Substitutions in a minibinder designed against the flavin reductase RutF

The target is the NADH-FMN oxidoreductase RutF from Burkholderiales, a member of the flavin reductase (DIM6/NTAB) family. Its sequence, possibly one domain of the protein, is: MSDRITKPTFDERTFRDVVGTFATGVTVVTTCDAMGAKHGLTANSFSSVSLDPPLILWCQATASKSYAAFRENSRFAINILAHDQMWMSRHFAKPSDDKFRDIDYALGSGGAPLLRGTAASLECVKVAEYPCGDHVVHIGRVTQALRSGRASLAFCAGHYLSVPSCHGDLPARDTDNTLPASLIPVTAA

The site consists mostly of beta strands and adjoining loops. The starting design is a 65-residue minibinder: SGKLRLMEPSSEFREILERAMGSVRAQLAALPPGDGAGRAKAQSQLAILRFLMRANEEVEAEERS

Backbone model:
């Protein structure tokens, strides 16, 4: 059957379910707007593009309420969540009047929030963006990269998982991969 | 279906992309013959960078017209 430009043979929910079988890390991407308000959203669409220069990308829905902030401020941070930060992933995936009210963070050198307790963080300067369907691809150059040694949070098929092969804070013999049934898809925010 | 939006001039982004592609090509050339995962990752990175270069060329062409 030839593939038509306008209509695939599967619906959006099927597509999300299939793509969701590809396990990812979990990030919270953060910035600050011109009025000083902090913005952050949960994303698993992060990828490295180059080591030298250090380039990354991440994808944001154009319908996202924080899109204007990320479009206008070239400084942002990628906060790679640790194994015990499923609560933070859920928190930044939900709409809220003030996502930062009860969140422990410091401001990076470029002004973007750096969340505490993460597995790693990248401070970035956006160099380009490319609209792709209902999302925009942000391309950033990394100016600071820090790793805590803490084990990462993963997401697969609607479930959060610990990555037990990481060194550092992981409990010995962590075999509990069960996640709460109320998991929220990461890429929707 | 969209158009690349740059935070700096397209010539600056071209320099960034050229340096990145050179680096990934060097990494690819240095990989052991049996490292299929490393090869696939480097090839994927090159595909992304080539896509971005073509998008940047469209911006450069518009700047000349």

An N-terminal loop of the binder runs along the target strand from K126 to Y130. Binder helix 1 lies against target D52, P53, L55, V127 and A128, and helix 2 against target V49, L57, Y130 and I139. Every verdict on binding derives from a predicted interface, so structures and outcomes alike are computed, not measured. All substitutions are made in the binder, and each round begins from the best design so far, called the template.

Round 1 substitutes M to D at position 7 and V to K at position 24. M7 rests against target K126 and V127 and shares a backbone hydrogen bond with the latter, while V24 grazes target V49. Versus the starting design, the variant is predicted to bind better, and it becomes the template. D7 only brushes target S74, K126 and V127, and K24 remains marginal. Binder R5 gains a hydrogen bond to target Y67 and is no longer close to the like charge of target K126. Reduced repulsion in this basic patch may explain the gain, although neither substitution is isolated.

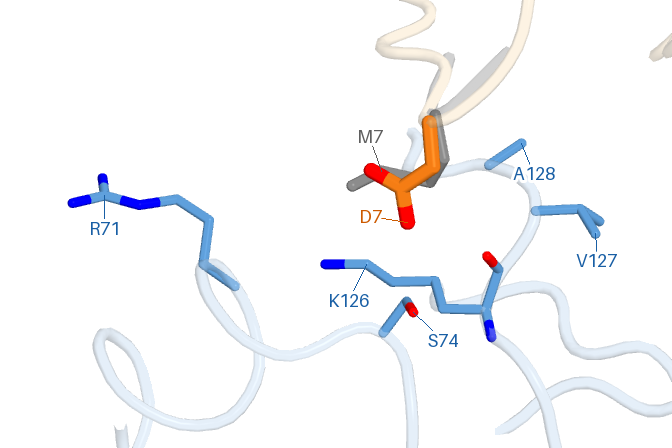
M to D at position 7 near target R71, K126 and V127, with the old side chain gray, the new one orange and target residues blue. The close-ups each come from a single predicted structure, whose polar contacts are dashed; a bond that most other predictions lack is treated as absent in the text.

Round 2 substitutes F to P at position 13 and L to E at position 49. F13 contacts target V127 and A128, and L49 contacts target V49. The binder bearing both is predicted to stick far worse than the template. It cannot be placed reliably on the target. Proline probably disturbs helix 1, and glutamate would set a charge against a nonpolar surface.

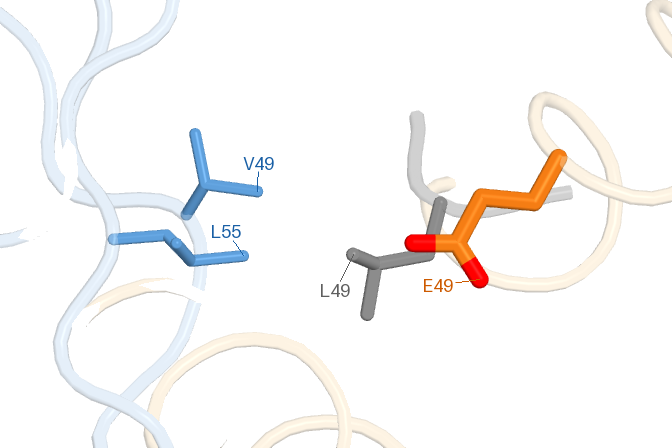
L to E at position 49, overlaid on the template pose, with target V49 and L55.

Round 3 substitutes D to A at position 7 and L to V at position 52. D7 lightly touches target S74, K126 and V127, and L52 sits against target I139. If these changes are made, binding is expected to be far worse. A7 contacts target V127 and restores the backbone hydrogen bond, and V52 still reaches target I139, but binder L6 leaves target A128. The cost may lie in the lost negative charge or in valine's smaller size and poorer fit to a helix.

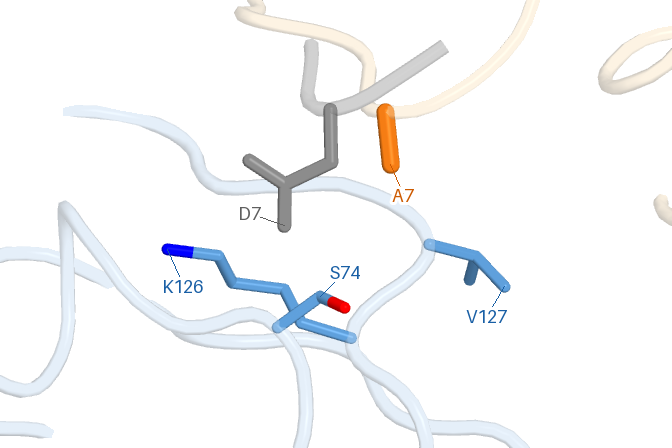
D to A at position 7, with target S74, K126 and V127.

Round 4 substitutes L to V at position 6 and L to I at position 52, where the leucines contact target A128 and I139, respectively. Versus the template, predicted binding is far worse. No dependable bound arrangement emerges. Both replacements are nonpolar but branch at the beta carbon, suggesting that shape matters at one or both sites.

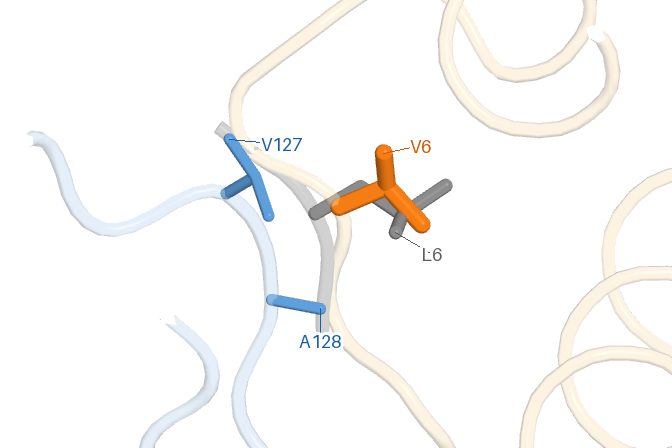
L to V at position 6, overlaid on the template pose, with target V127 and A128.

Round 5 substitutes I to F at position 16 and A to N at position 20. I16 lies against target L55, and A20 against target P53. The binder bearing this pair is modelled as sticking far worse than the template. Its placement is uncertain, but the two larger side chains could crowd helix 1 away from the target.

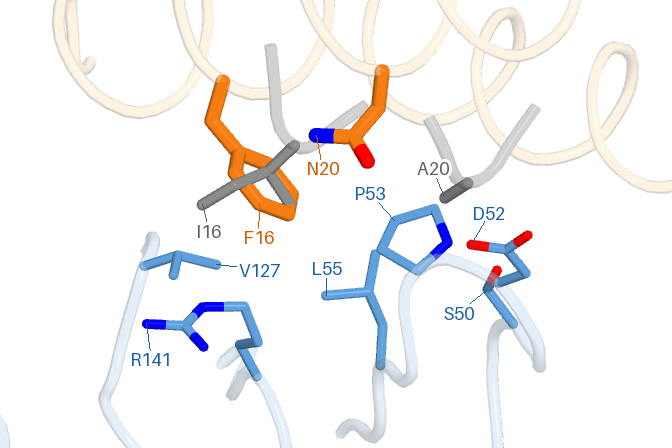
I to F at position 16 and A to N at position 20, with target D52, P53, L55 and V127.

Round 6 substitutes K to N at position 3 and I to Y at position 16. K3 skims target E129, Y130 and P131, while I16 meets target L55. With these changes, the binder is expected to bind far worse. New contacts cannot be assigned. This is the second setback involving an aromatic residue at position 16, which suggests limited room there.

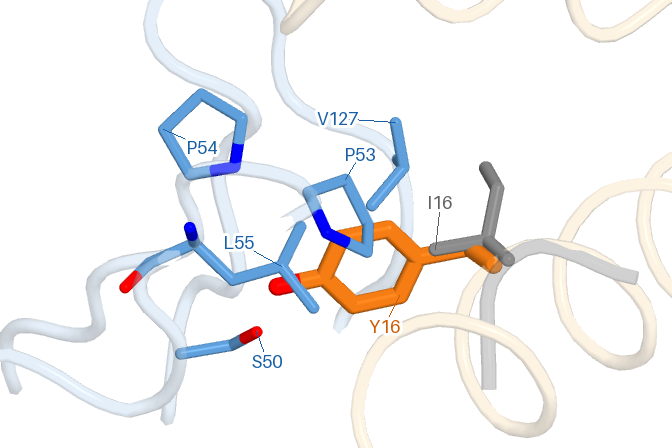
I to Y at position 16, overlaid on the template pose, with target P53, L55 and V127.

Round 7 substitutes K to V at position 3 and D to N at position 7. Both original residues make only glancing contacts, K3 around target Y130 and D7 around target K126. Versus the template, computed binding is far worse. The complex is poorly defined. Asparagine has nearly the shape of aspartate without its charge, so that charge may matter, though V3 could also be responsible.

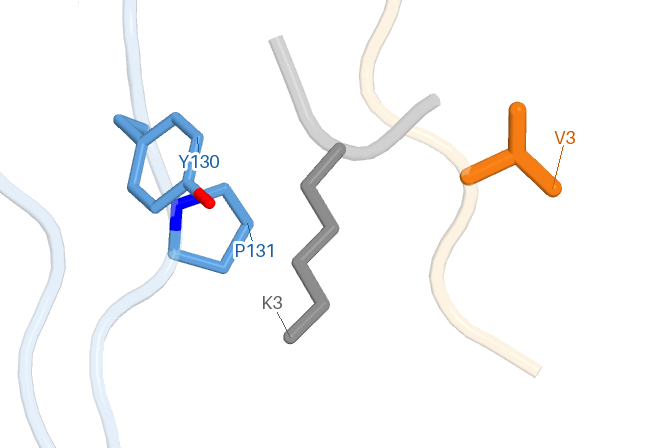
K to V at position 3, overlaid on the template pose, with target Y130 and P131.

Round 8 substitutes E to D at position 8 and L to T at position 52. E8 just reaches target V127, and L52 rests on target I139. The binder bearing them is predicted to stick far worse than the template. Its position is unresolved. Threonine, shorter and more polar than leucine, is probably a poor partner for an isoleucine.

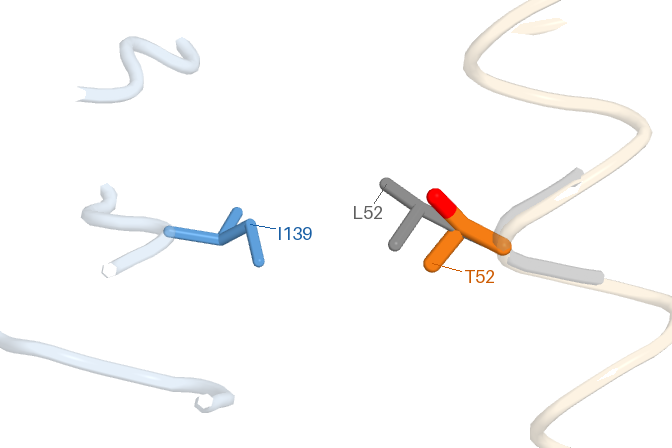
L to T at position 52, overlaid on the template pose, with target I139.

Round 9 substitutes A to L at position 20 and S to Y at position 23. A20 contacts target P53, and S23 contacts target D52. If both are replaced, binding is expected to be far worse. No trustworthy complex results, plausibly because helix 1 needs small side chains to approach this target loop.

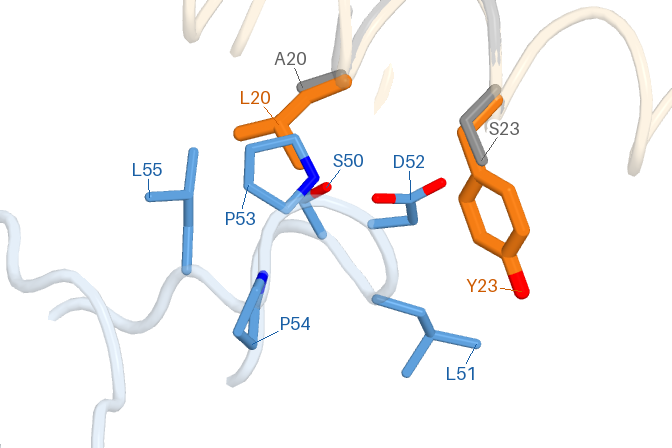
A to L at position 20 and S to Y at position 23, overlaid on the template pose, with target S50 through L55.

Round 10 substitutes D to W at position 7 and F to Y at position 13. D7 brushes target S74, K126 and V127, and F13 covers target V127 and A128. Versus the template, the variant is predicted to bind worse. W7 spreads across target R71, S74 and K126 through E129, with a backbone hydrogen bond to target V127, and Y13 keeps the contacts of F13. Binder R5, however, loses its hydrogen bond to target Y67. The wider contact apparently fails to offset that loss, the missing charge or the added hydroxyl.

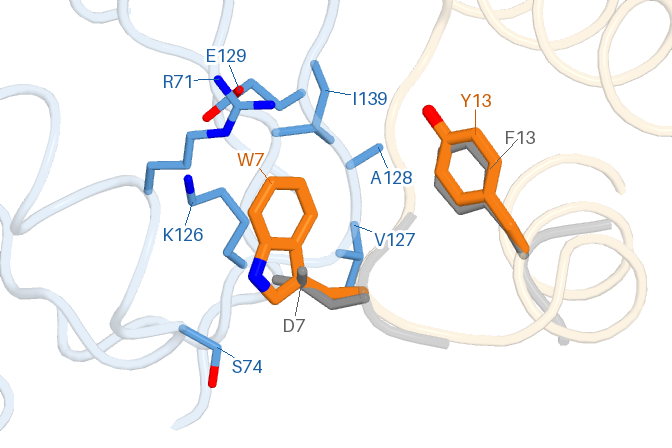
D to W at position 7 and F to Y at position 13, with target R71, S74, K126 through E129 and I139.

Round 11 substitutes I to R at position 16 and R to K at position 19. I16 touches target L55, while R19 lies against target D52 and P53 and forms a salt bridge with the aspartate. The binder bearing both changes is modelled as sticking far worse than the template. Its docking is unreliable. R16 may bury a charge among nonpolar groups, and the shorter lysine may bridge less well.

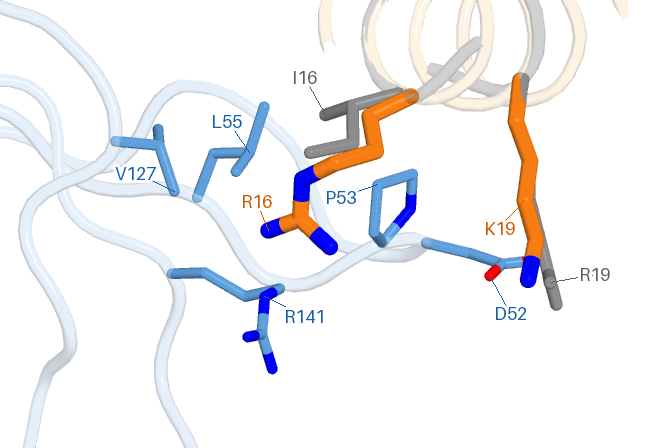
I to R at position 16 and R to K at position 19, overlaid on the template pose, with target D52, P53, L55 and R141.

Round 12 substitutes I to V at position 16 and K to Y at position 24. I16 contacts target L55, and K24 scarcely reaches target V49. If these substitutions are made, the binder is expected to bind far worse. No clear binding mode appears. Valine may be too short to fill the space, or the tyrosine may intrude.

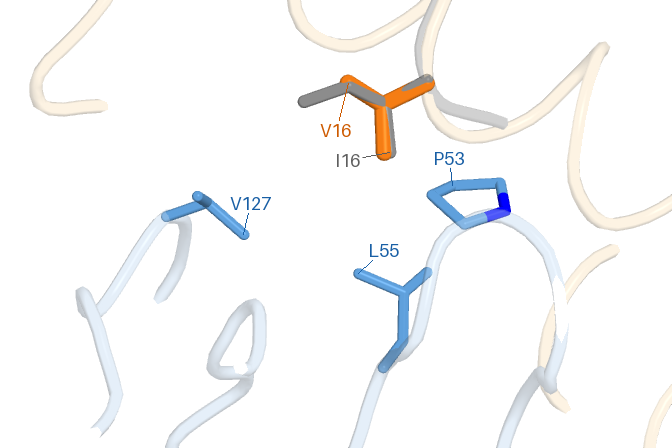
I to V at position 16, overlaid on the template pose, with target P53, L55 and V127.

Round 13 substitutes K to R at position 3 and, again, I to V at position 16. K3 grazes target E129 through P131, and I16 meets target L55. Versus the template, predicted binding is far worse. The interface is again undefined. Because the accompanying change is conservative, suspicion falls more heavily on V16, although it is never tested alone.

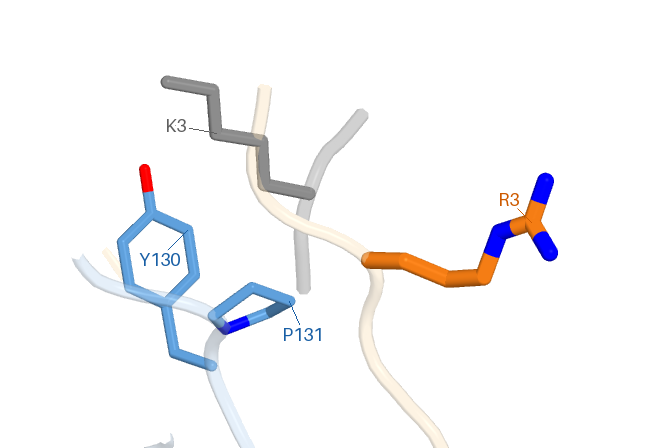
K to R at position 3, with target Y130 and P131.

Round 14 substitutes K to A at position 3 and L to F at position 49. K3 sits loosely by target E129 through P131, and L49 presses on target V49. The binder bearing this pair is predicted to stick far worse than the template. Its contacts are too uncertain to explain why, though a rigid ring may not fit where leucine does.

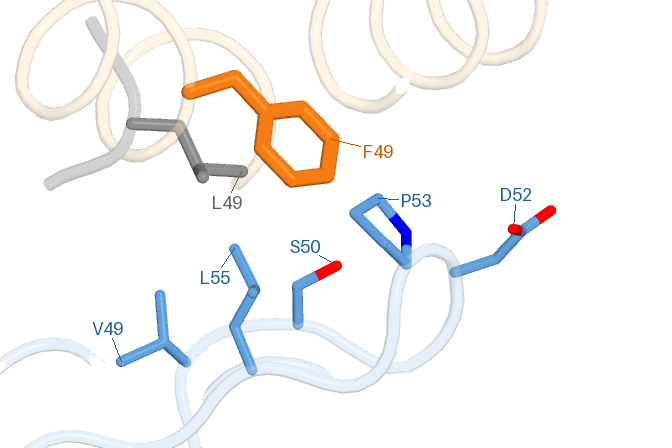
L to F at position 49, with target V49, S50, P53 and L55.

Round 15 substitutes L to H at position 4 and E to L at position 8. L4 lies on target Y130, and E8 grazes target V127. With both changes, binding is expected to be far worse. The binder finds no reliable position, perhaps because polar histidine weakens a nonpolar contact that holds the loop down.

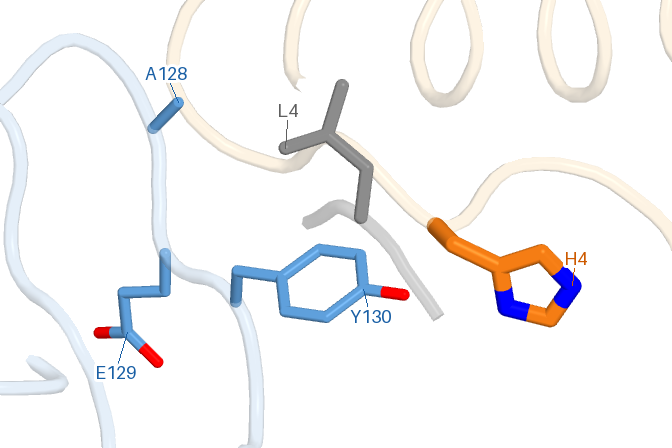
L to H at position 4, overlaid on the template pose, with target A128, E129 and Y130.

Round 16 substitutes E to M at position 8 and I to L at position 16. E8 grazes target V127, and I16 contacts target L55. Versus the template, the variant is predicted to bind better, and it becomes the new template. M8 settles against target V127, L16 now contacts target P53 and V127, and binder D7 gains close contact and a backbone hydrogen bond with the same valine. Binder R5 loses its bond to target Y67, and binder L6 and R19 leave target A128 and P53, respectively. Better nonpolar enclosure of target V127 probably outweighs these losses, and either substitution may contribute.

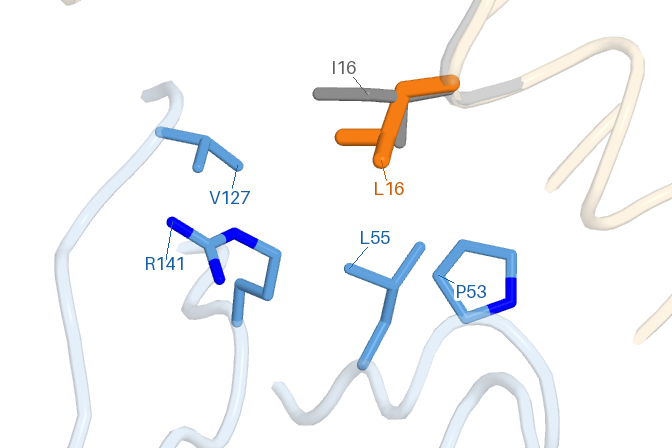
I to L at position 16, with the previous binder overlaid on the new pose beside target P53, L55, V127 and R141.

Round 17 substitutes G to P at position 2 and M to I at position 21. Neither residue has a consistent target contact in the template. The binder bearing both is predicted to stick better than the template and replaces it. P2 and I21 likewise make no lasting contact, but binder R19 returns to target P53. The contacts explain little here; a stiffer N terminus or altered packing within the binder is possible.

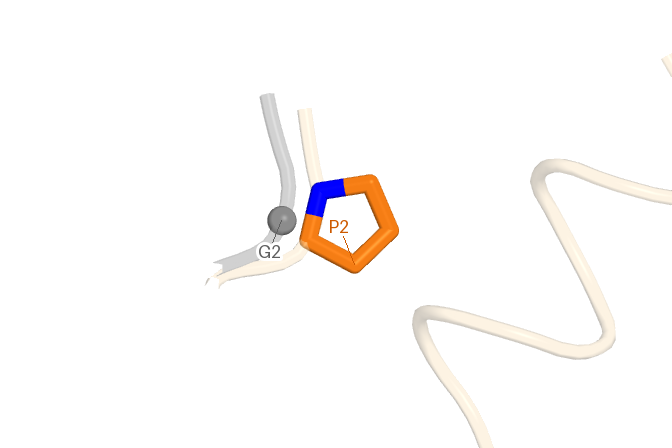
G to P at position 2, with no target residue near enough to be drawn.

Round 18 substitutes L to Y at position 4 and K to I at position 41. L4 rests on target Y130, while K41, in helix 2, has no regular target partner. If these changes are made, binding is expected to be far worse. The complex cannot be modelled with confidence. Tyrosine may be too bulky at position 4, though an indirect effect of I41 cannot be excluded.

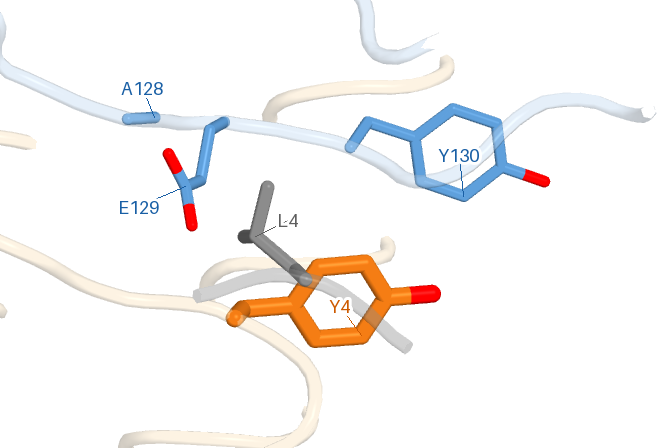
L to Y at position 4, with target A128, E129 and Y130.

The best design overall comes from round 17 and carries P2, D7, M8, L16, I21 and K24. It is predicted to bind far better than the starting design, with a confidently modelled interface. Its sequence is: SPKLRLDMPSSEFRELLERAIGSKRAQLAALPPGDGAGRAKAQSQLAILRFLMRANEEVEAEERS

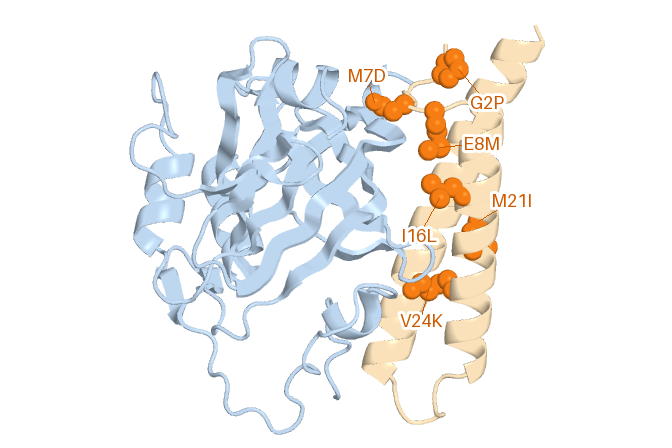
The final complex, with the target pale blue, the binder pale orange and side chains that differ from the start as orange spheres.

For this target, the predictions favor a binder loop that pairs with the target strand through backbone hydrogen bonds, from R5 to target E129 and from D7 to target V127. An acidic residue at position 7 appears to suit the basic surroundings of target K126. Nonpolar side chains carry much of the remaining interface: binder M8, F13 and L16 surround target V127, binder L4, F51 and A55 meet target Y130, and binder I48, L49 and L52 cover target L57, V49 and I139. At target D52 and P53, the favored arrangement is a salt-bridging R19 followed by small residues, A20 and S23. Binder S23 and Q45 add hydrogen bonds to the target backbone at D52 and S48.

Because all substitutions come in pairs, preferences at single positions remain inferences. With that limit, the predictions favor leucine at binder positions 4, 16, 49 and 52, where side-chain shape seems to matter as well as nonpolar character. They disfavor histidine or tyrosine at 4, proline at 13, aromatic residues, arginine or valine at 16, added bulk at 20 and 23, glutamate or phenylalanine at 49, and beta-branched residues at 52.